Mutational analysis of a minibinder against a DUF3575 domain

The target, a DUF3575 domain-containing protein from a Spirochaetaceae bacterium, had the sequence: MGKRNIPFLVPILLLFCQGLSAKPAEGGFRAEALVETNVAYLALSALSTSPNNVFLVIPVNSQIMIAEKFSIDPSLVFVYNKNSSSKEDNFMVLFDLGASFHFGAGLQGWVIGLTPGVFYSFDSRLAGFSASIKSGYQWVLEKGLVLGVMLGGRYIYLDGTLVIPDLALNLGWRL

The starting design, a 63-residue minibinder, had the sequence: MKEILFFIFKQLEFQNNLIKLIVSEVFGDESEEIVKIVKELLDKNFEKSKKFFEKMKKKDEKN

Here is the predicted structure of the unmutated complex.
């Protein structure tokens, strides 16, 4: 338990040191777009896939600065599932179009956002509503690498409401 | 419906475990009380969610 802090401490320390050396945003909005993925979803995919069950969650997110402090955050999450006991594939897509307020310079720093979206299951032909709230910190590193840690919640409406806590570990590139 | 509920439950289960792990690793040396509170909140929400899933499963079976 305590002796296994090393795997997390090293990435945390590296991110902290990189954040101290990160360049400030130089201009307006033309250099302030981000394409990223959520490694927590990728980890879920890796941990949930076996010879007997394929479960893939592949997120592609973007943050596009449209004003000095505001970004538009489109996101696509592709979900594929196949169980060995079932002969049918299951495809689902989550599409979010959110907005975020950035407290720092451009992409760097504290961020808070609200991301409404929809999901659609191709197998069930059902659609639903989703919304998430997120807050966290982003580090813009040298060569445009961007790391982020976000904590929030995802509300899902399906004849009732569910709340899924959401810790996102984002890795991306500033365009 | 069944595949949607499966995805949501898998995501919920994973997020609970991930957050518990991170909180324990980051705050375990500093404050056991924070770790305990977070785990209790996550467990409470998980139990509520299980009741919702059981409700939706029964509703789906009646169709």
């Amino acid at each position: 338990m305590g002796k296994r802090n090393i795997p997390f401490l090293v990435p945390i320390l590296l991110l902290f040191c990189q954040g101290l050396s990160a360049k400030p945003a130089e201009g307006g909005f033309r250099a302030e777009a981000l394409v990223e993925t959520n490694v927590a979803y990728l980890a879920l995919s890796a941990l949930s896939t076996s010879p007997n069950n394929v479960f893939l969650v592949i997120p592609v997110n973007s943050q596009i600065m449209i004003a000095e402090k505001f970004s538009i955050d489109p996101s696509l999450v592709f979900v594929y599932n196949k169980n060995s006991s079932s002969k049918e594939d299951n495809f689902m897509v989550l599409f979010d179009l959110g907005a975020s307020f950035h407290f720092g310079a451009g992409l760097q720093g504290w961020v808070i956002g609200l991301t409404p979206g929809v999901f659609y299951s191709f197998d069930s032909r059902l659609a639903g509503f989703s919304a998430s709230i997120k807050s966290g910190y982003q580090w813009v590193l040298e060569k445009g690498l961007v790391l982020g840690v976000m904590l929030g919640g995802r509300y899902i409406y399906l004849d009732g409401t569910l709340v899924i806590p959401d810790l996102a570990l984002n890795l991306g590139w500033r365009l | 419906m069944k595949e949607i509920l499966f995805f949501i439950f898998k995501q919920l289960e994973f997020q609970n475990n991930l957050i518990k792990l991170i909180v324990s690793e980051v705050f375990g040396d500093e404050s056991e009380e924070i770790v305990k509170i977070v785990k209790e909140l996550l467990d409470k929400n998980f139990e509520k969610s299980k009741k919702f899933f059981e409700k939706m499963k029964k509703k789906d079976e009646k169709n």

The site was a largely hydrophobic surface formed by several target strands, a helical stretch around Tyr41, and loops carrying Ser124 and Asp159. The binder's first helix ran across it, while the second lay along target residues 158 to 165. All structures and binding effects described here came from computation rather than measurement. Each step mutated the baseline, the best design up to that point, and was compared with it.

In the first step, the p.Phe52Tyr variant was predicted to bind about as well as the baseline. Phe52, on the second helix, had rested against target Leu158, Gly160 and Leu162. Tyrosine kept the latter two contacts and instead hydrogen-bonded to the Leu158 backbone, an exchange that brought no evident gain. Phenylalanine was retained.

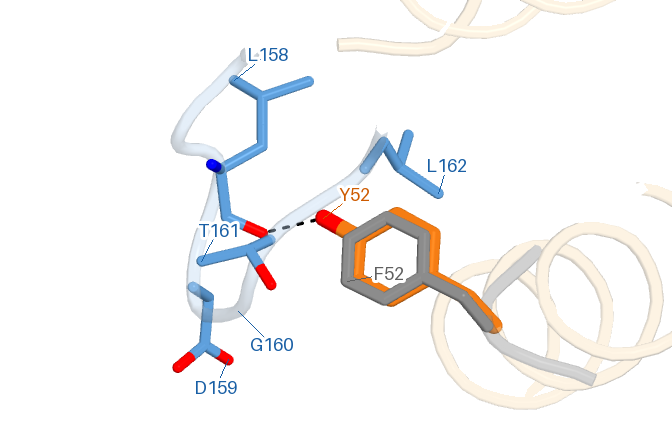
The p.Phe52Tyr mutation beside target Leu158, Gly160 and Leu162, with the old side chain in gray, the new one in orange and target residues in blue. In every panel, a dashed line is a polar contact in that particular model; the discussion ignores those that don't recur across predictions.

As a result of p.Phe7Lys, much predicted affinity was lost. Phe7, on the first helix, had sat among target Phe55, Val57, Val79, Met92 and Leu94. The variant could not be placed reliably and was discarded; burying a charge in this nonpolar patch was presumably costly.

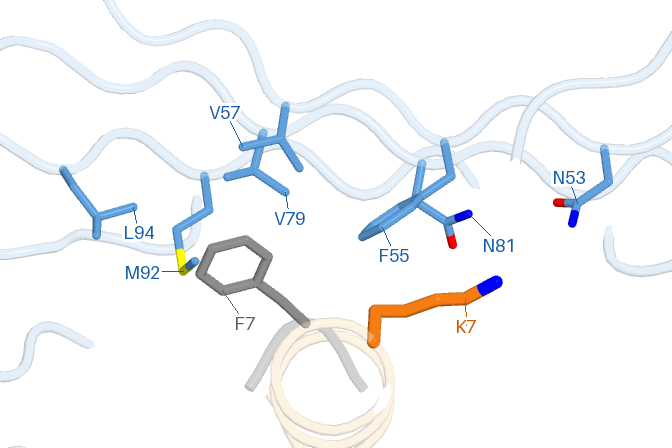
The p.Phe7Lys mutation with target Phe55, Val57, Val79, Met92 and Leu94.

With p.Asn45Leu in place, the modelled binder fell far short of the baseline. Asn45, on the second helix, had hydrogen-bonded to the backbone of target Val163, which a leucine side chain cannot do. That loss was a plausible cause, although no dependable complex was obtained. Asparagine stayed.

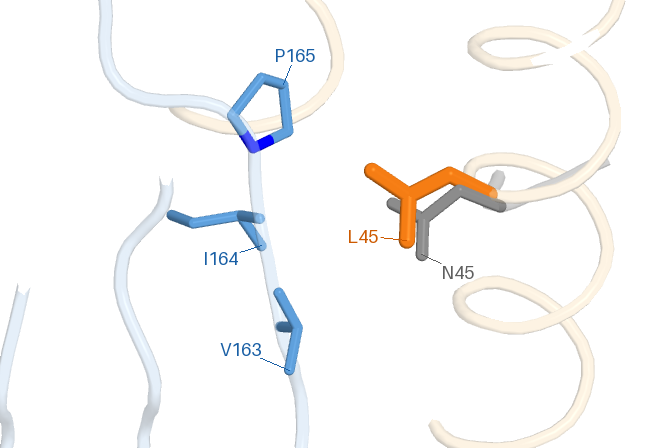
The p.Asn45Leu mutation near target Val163, Ile164 and Pro165.

The computed effect of p.Leu12Val on binding was unfavorable, and it was not kept. Leu12, on the first helix, had leaned on target Ile164. The variant's position was uncertain, but valine is shorter and less suited to helices, and either property could have disturbed the fit.

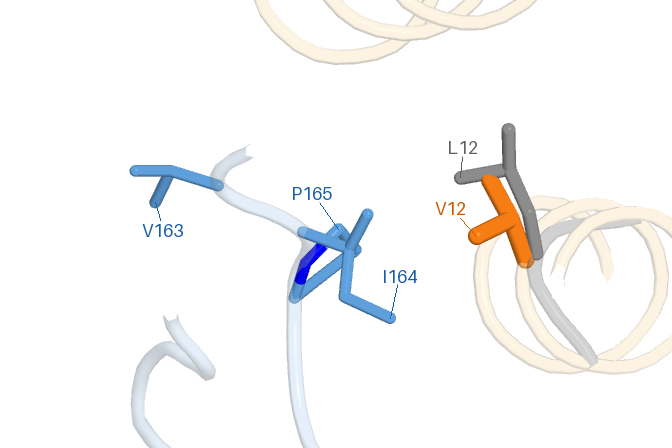
The p.Leu12Val mutation near target Val163, Ile164 and Pro165.

Versus the baseline, the p.Gln11Glu variant was predicted to be a much stronger binder. Gln11, on the first helix, had hydrogen-bonded to target Tyr41 and lain against Tyr41 and Ile164. Glutamate, nearly identical in shape, preserved these contacts and added a salt bridge to target Arg154, which apparently outweighed the nearby negative charge of target Asp166. Binder Gln15 also gained packing against target Leu167. This variant became the baseline.

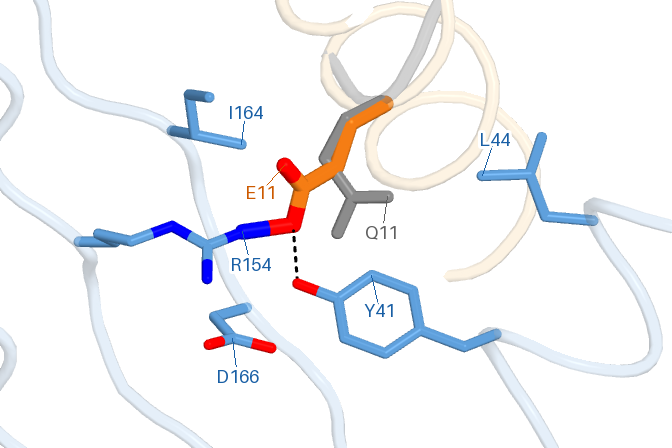
The p.Gln11Glu mutation with target Tyr41, Arg154, Ile164 and Asp166.

Predicted affinity was neither appreciably gained nor lost through p.Glu3Asp. Glu3, at the start of the first helix, had hydrogen-bonded to target Ser121 and Ser124. Aspartate kept those side-chain bonds and the contact with target Asn90, but lost the packing on Ser121 and the bond to the Ser124 backbone, and lay near the like-charged target Asp123. The baseline stood.

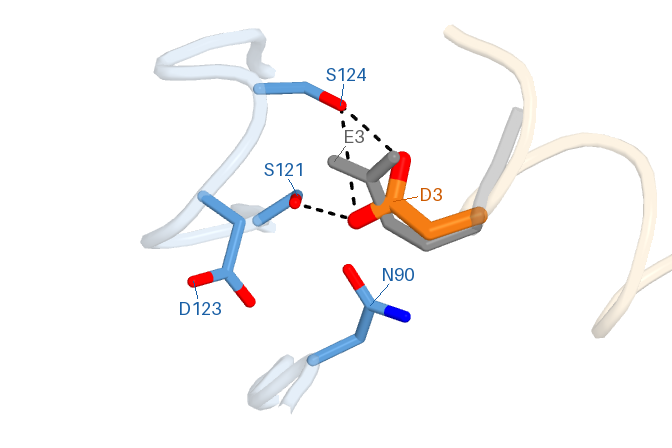
The p.Glu3Asp mutation with target Asn90, Ser121, Asp123 and Ser124.

With p.Phe7Tyr, the binder appeared to match the baseline in predicted strength. Tyrosine occupied the same hydrophobic patch as phenylalanine, though binder Glu3 no longer packed against target Ser121. Set beside the lysine result, this suggested that the patch suited an aromatic ring and tolerated a hydroxyl. Phe7 remained.

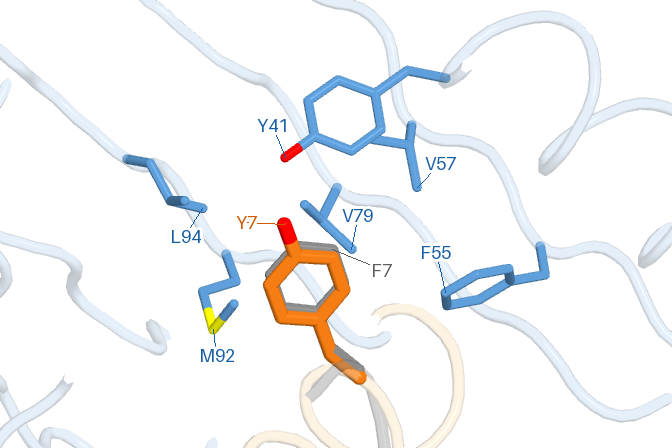
The p.Phe7Tyr mutation with target Phe55, Val57, Val79, Met92 and Leu94.

Repeated on the Glu11 baseline, p.Phe52Tyr had essentially no computed effect on binding. Both rings lay against target Gly160 and Leu162, and tyrosine again bonded to the Leu158 backbone. That bond may only have repaid the cost of stripping water from the hydroxyl, and the mutation was not adopted.

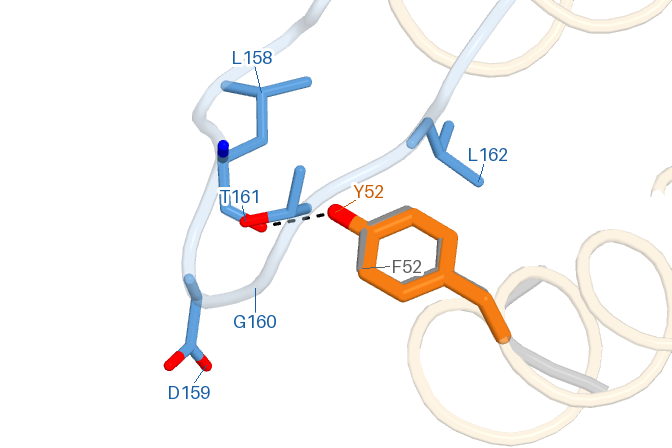
The p.Phe52Tyr mutation beside target Leu158, Gly160 and Leu162.

The p.Gln15Asp variant was predicted to bind far more weakly than the baseline. Gln15, on the first helix, had stretched along target Ile164 to Leu167 and hydrogen-bonded to the Leu167 backbone. No reliable binding mode emerged for aspartate, which was perhaps too short for that bond and would have brought negative charge near target Asp166. Glutamine was kept.

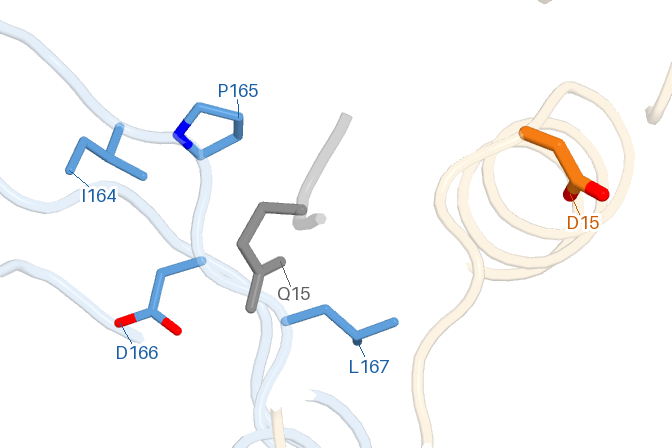
The p.Gln15Asp variant laid onto the earlier design's pose, with target Ile164, Pro165, Asp166 and Leu167.

As a result of p.Phe6Asp, predicted affinity was gained. Phe6, on the first helix, had touched target Phe55 and Asn81, whereas aspartate made no persistent contact. Elsewhere, binder Lys59 packed against target Asp159, and binder Glu11 was no longer close to target Asp166. These shifts did not clearly explain the gain, but the ring was evidently dispensable. Asp6 joined Glu11 in the baseline.

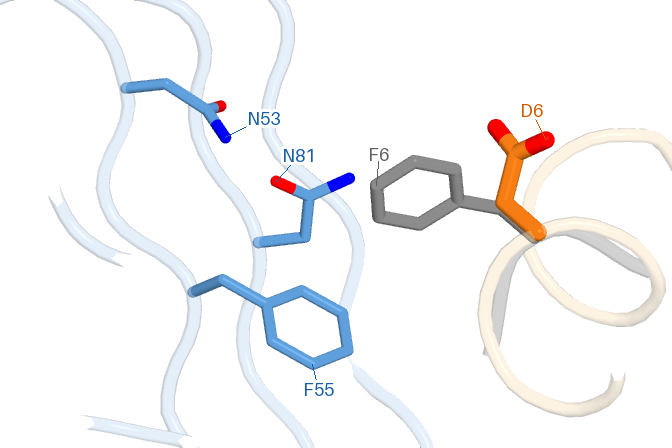
The p.Phe6Asp mutation near target Asn53, Phe55 and Asn81.

With p.Glu3Asp introduced into this baseline, the modelled binder again performed about equally. As before, the shorter acid gave up the target Ser124 backbone bond and the Ser121 packing, and lay near Asp123, but still bonded to both serine side chains. Those bonds seemed to suffice, and Glu3 was left in place.

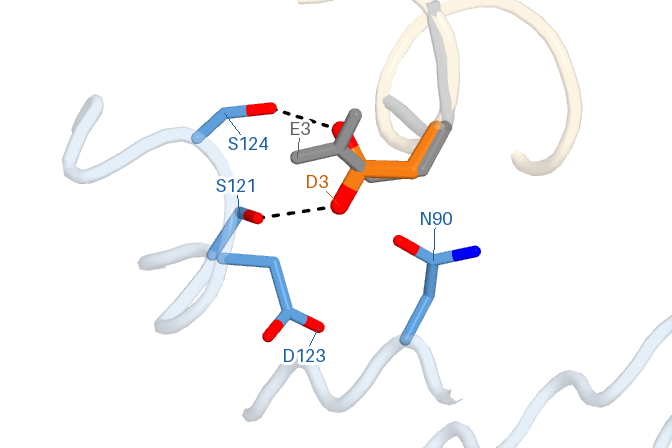
The p.Glu3Asp mutation with target Asn90, Ser121, Asp123 and Ser124.

The predicted effect of p.Met56Arg on binding was unfavorable. Met56, on the second helix, had packed against target Asp159, and arginine formed a salt bridge with it instead. However, binder Ile4, Phe52 and Lys59 lost packing with target Leu126, Thr161 and Asp159, respectively. A second positive charge at an acid already paired with Lys59 probably added too little to compensate, and methionine stayed.

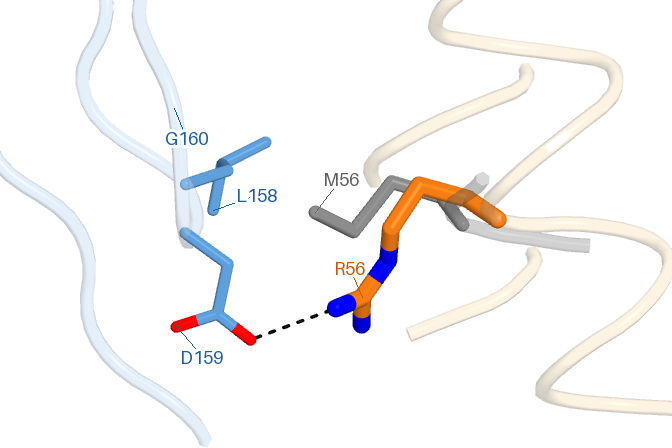
The p.Met56Arg mutation beside target Leu158, Asp159 and Gly160.

Versus the baseline, p.Lys59Arg probably gave an equally good binder, according to the prediction. At the end of the second helix, arginine reproduced both the packing and the salt bridge of lysine with target Asp159. Either base seemed adequate, and lysine was retained.

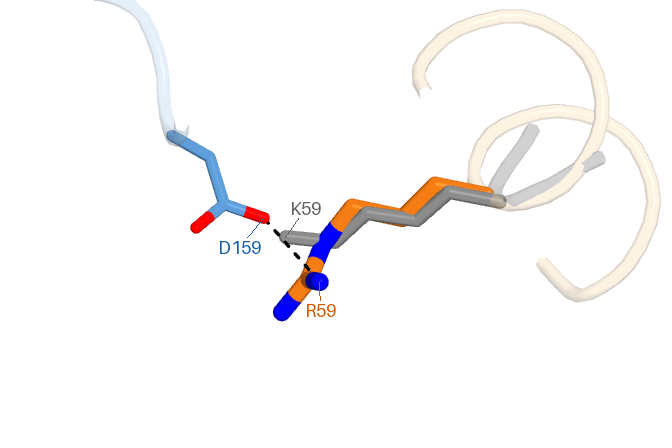
The p.Lys59Arg mutation beside target Asp159.

Computed affinity was left about the same by p.Lys10Arg. Both side chains lay against target Phe55 from the first helix, presumably through the long stem they share, although binder Lys59 lost its packing on target Asp159 in the variant. The baseline did not change.

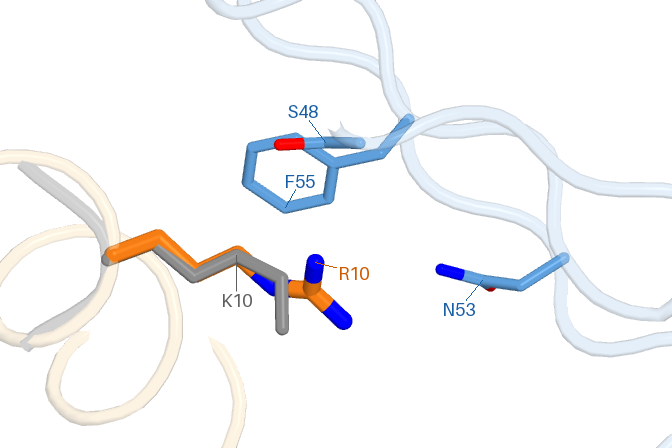
The p.Lys10Arg mutation with target Ser48, Asn53 and Phe55.

With p.Asn16Phe in place, the binder was predicted to underperform the baseline by a wide margin. Asn16, on the first helix, had only grazed target Pro165, and the variant yielded no trustworthy complex. So slight a contact did not explain the result, though the ring may have crowded its surroundings. It was discarded.

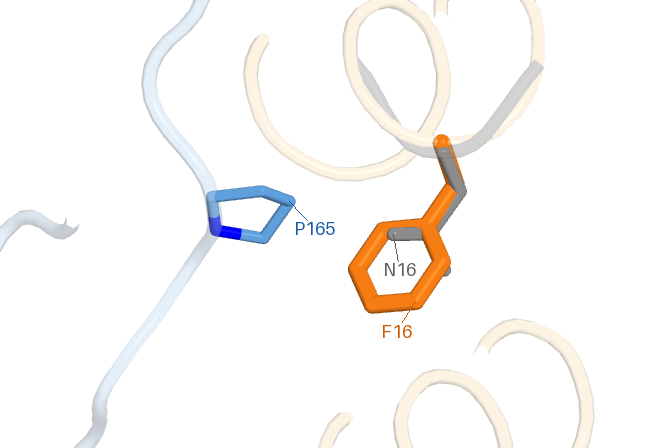
The p.Asn16Phe mutation near target Pro165.

On the baseline carrying Asp6 and Glu11, the computed effect of p.Leu12Val was strongly unfavorable. Valine still touched target Ile164, but binder Gln15, Ile22 and Lys59 lost packing with target Ile164, Leu167 and Asp159, respectively, and binder Glu11 again approached target Asp166. Leucine, which was retained, thus seemed to help seat the surrounding interface.

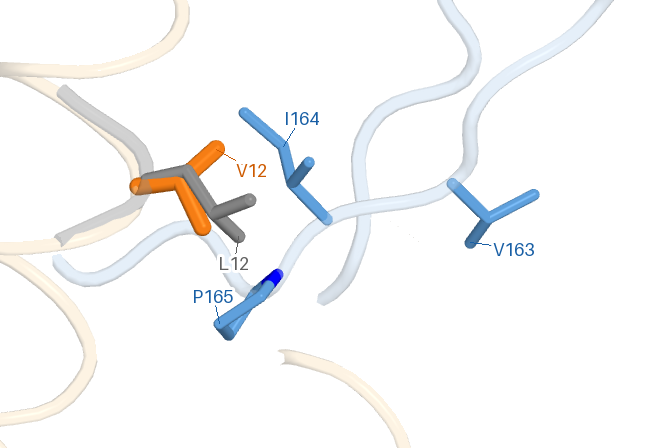
The p.Leu12Val mutation near target Val163, Ile164 and Pro165.

The p.Glu11Leu variant was predicted to be a far weaker binder than the baseline. Leucine preserved the packing on target Tyr41 and Ile164 but lost the Tyr41 hydrogen bond and the Arg154 salt bridge. Binder Glu3 and Phe14 also lost contact with target Ser121 and Ala43, while binder Ile8 reached target Ile164 and binder Gln15 bonded to target Asp166. Together with the glutamine comparison, this implied that the carboxylate mattered beyond filling space. Glu11 stayed.

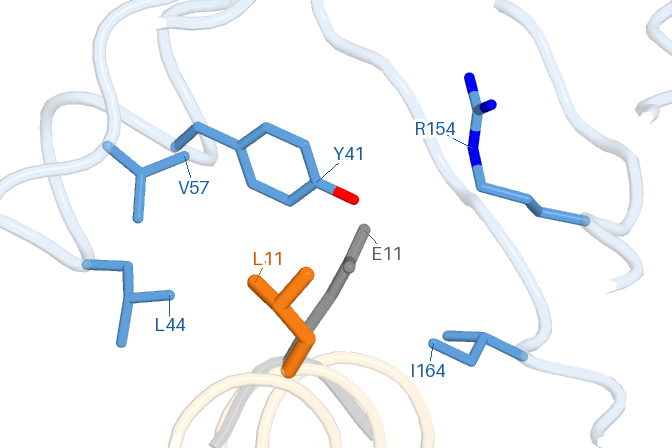
The p.Glu11Leu mutation with target Tyr41, Arg154 and Ile164.

As a result of p.Ile8Leu, predicted affinity was gained, and the mutation was carried forward. Both isomers packed from the first helix against target Ile156 and Leu162, so the contacts did not account for the difference. Leucine may have fitted more closely, or favored the helix because it lacks a branch next to the backbone.

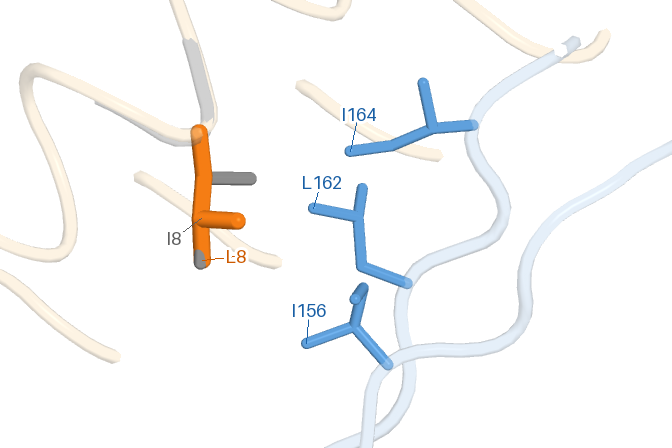
The p.Ile8Leu mutation with target Ile156, Leu162 and Ile164.

The best design overall was therefore p.Phe6Asp/p.Ile8Leu/p.Gln11Glu, which had a confidently modelled interface and was predicted to bind far better than the starting design. Its sequence was: MKEILDFLFKELEFQNNLIKLIVSEVFGDESEEIVKIVKELLDKNFEKSKKFFEKMKKKDEKN

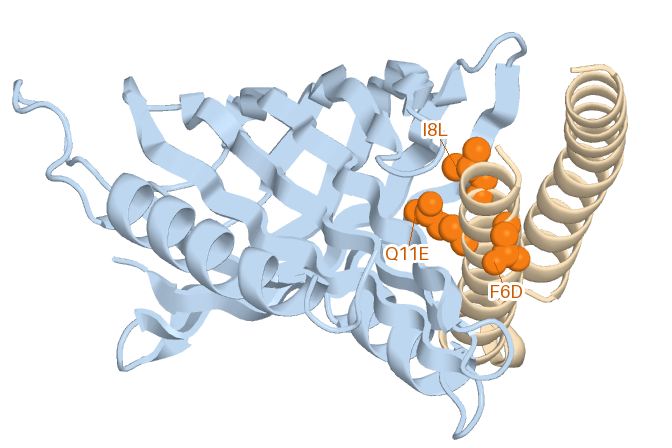
The final complex, with the target in pale blue, the binder in pale orange and the side chains that differ from the start as orange spheres.

Taken together, the predictions favored a hydrophobic interface with a few well-placed polar groups. They called for an aromatic ring at binder position 7, in the patch around target Val57 and Met92, and leucines at 8 and 12, against target Ile156, Leu162 and Ile164. They favored glutamate at 11 to engage target Tyr41 and Arg154, and Gln15 and Asn45 to bond to the target backbone. Binder Ile4, Phe14, Leu18, Ile19, Ile22, Leu42 and Phe53 supplied further nonpolar contacts but were never varied.

The predictions allowed either acid at binder position 3, lysine or arginine at 10 and 59, and phenylalanine or tyrosine at 52, and they preferred aspartate to phenylalanine at 6. They weighed against lysine at 7, leucine at 11 or 45, valine at 12, aspartate at 15, phenylalanine at 16, and arginine at 56, where a new salt bridge came with the loss of existing packing.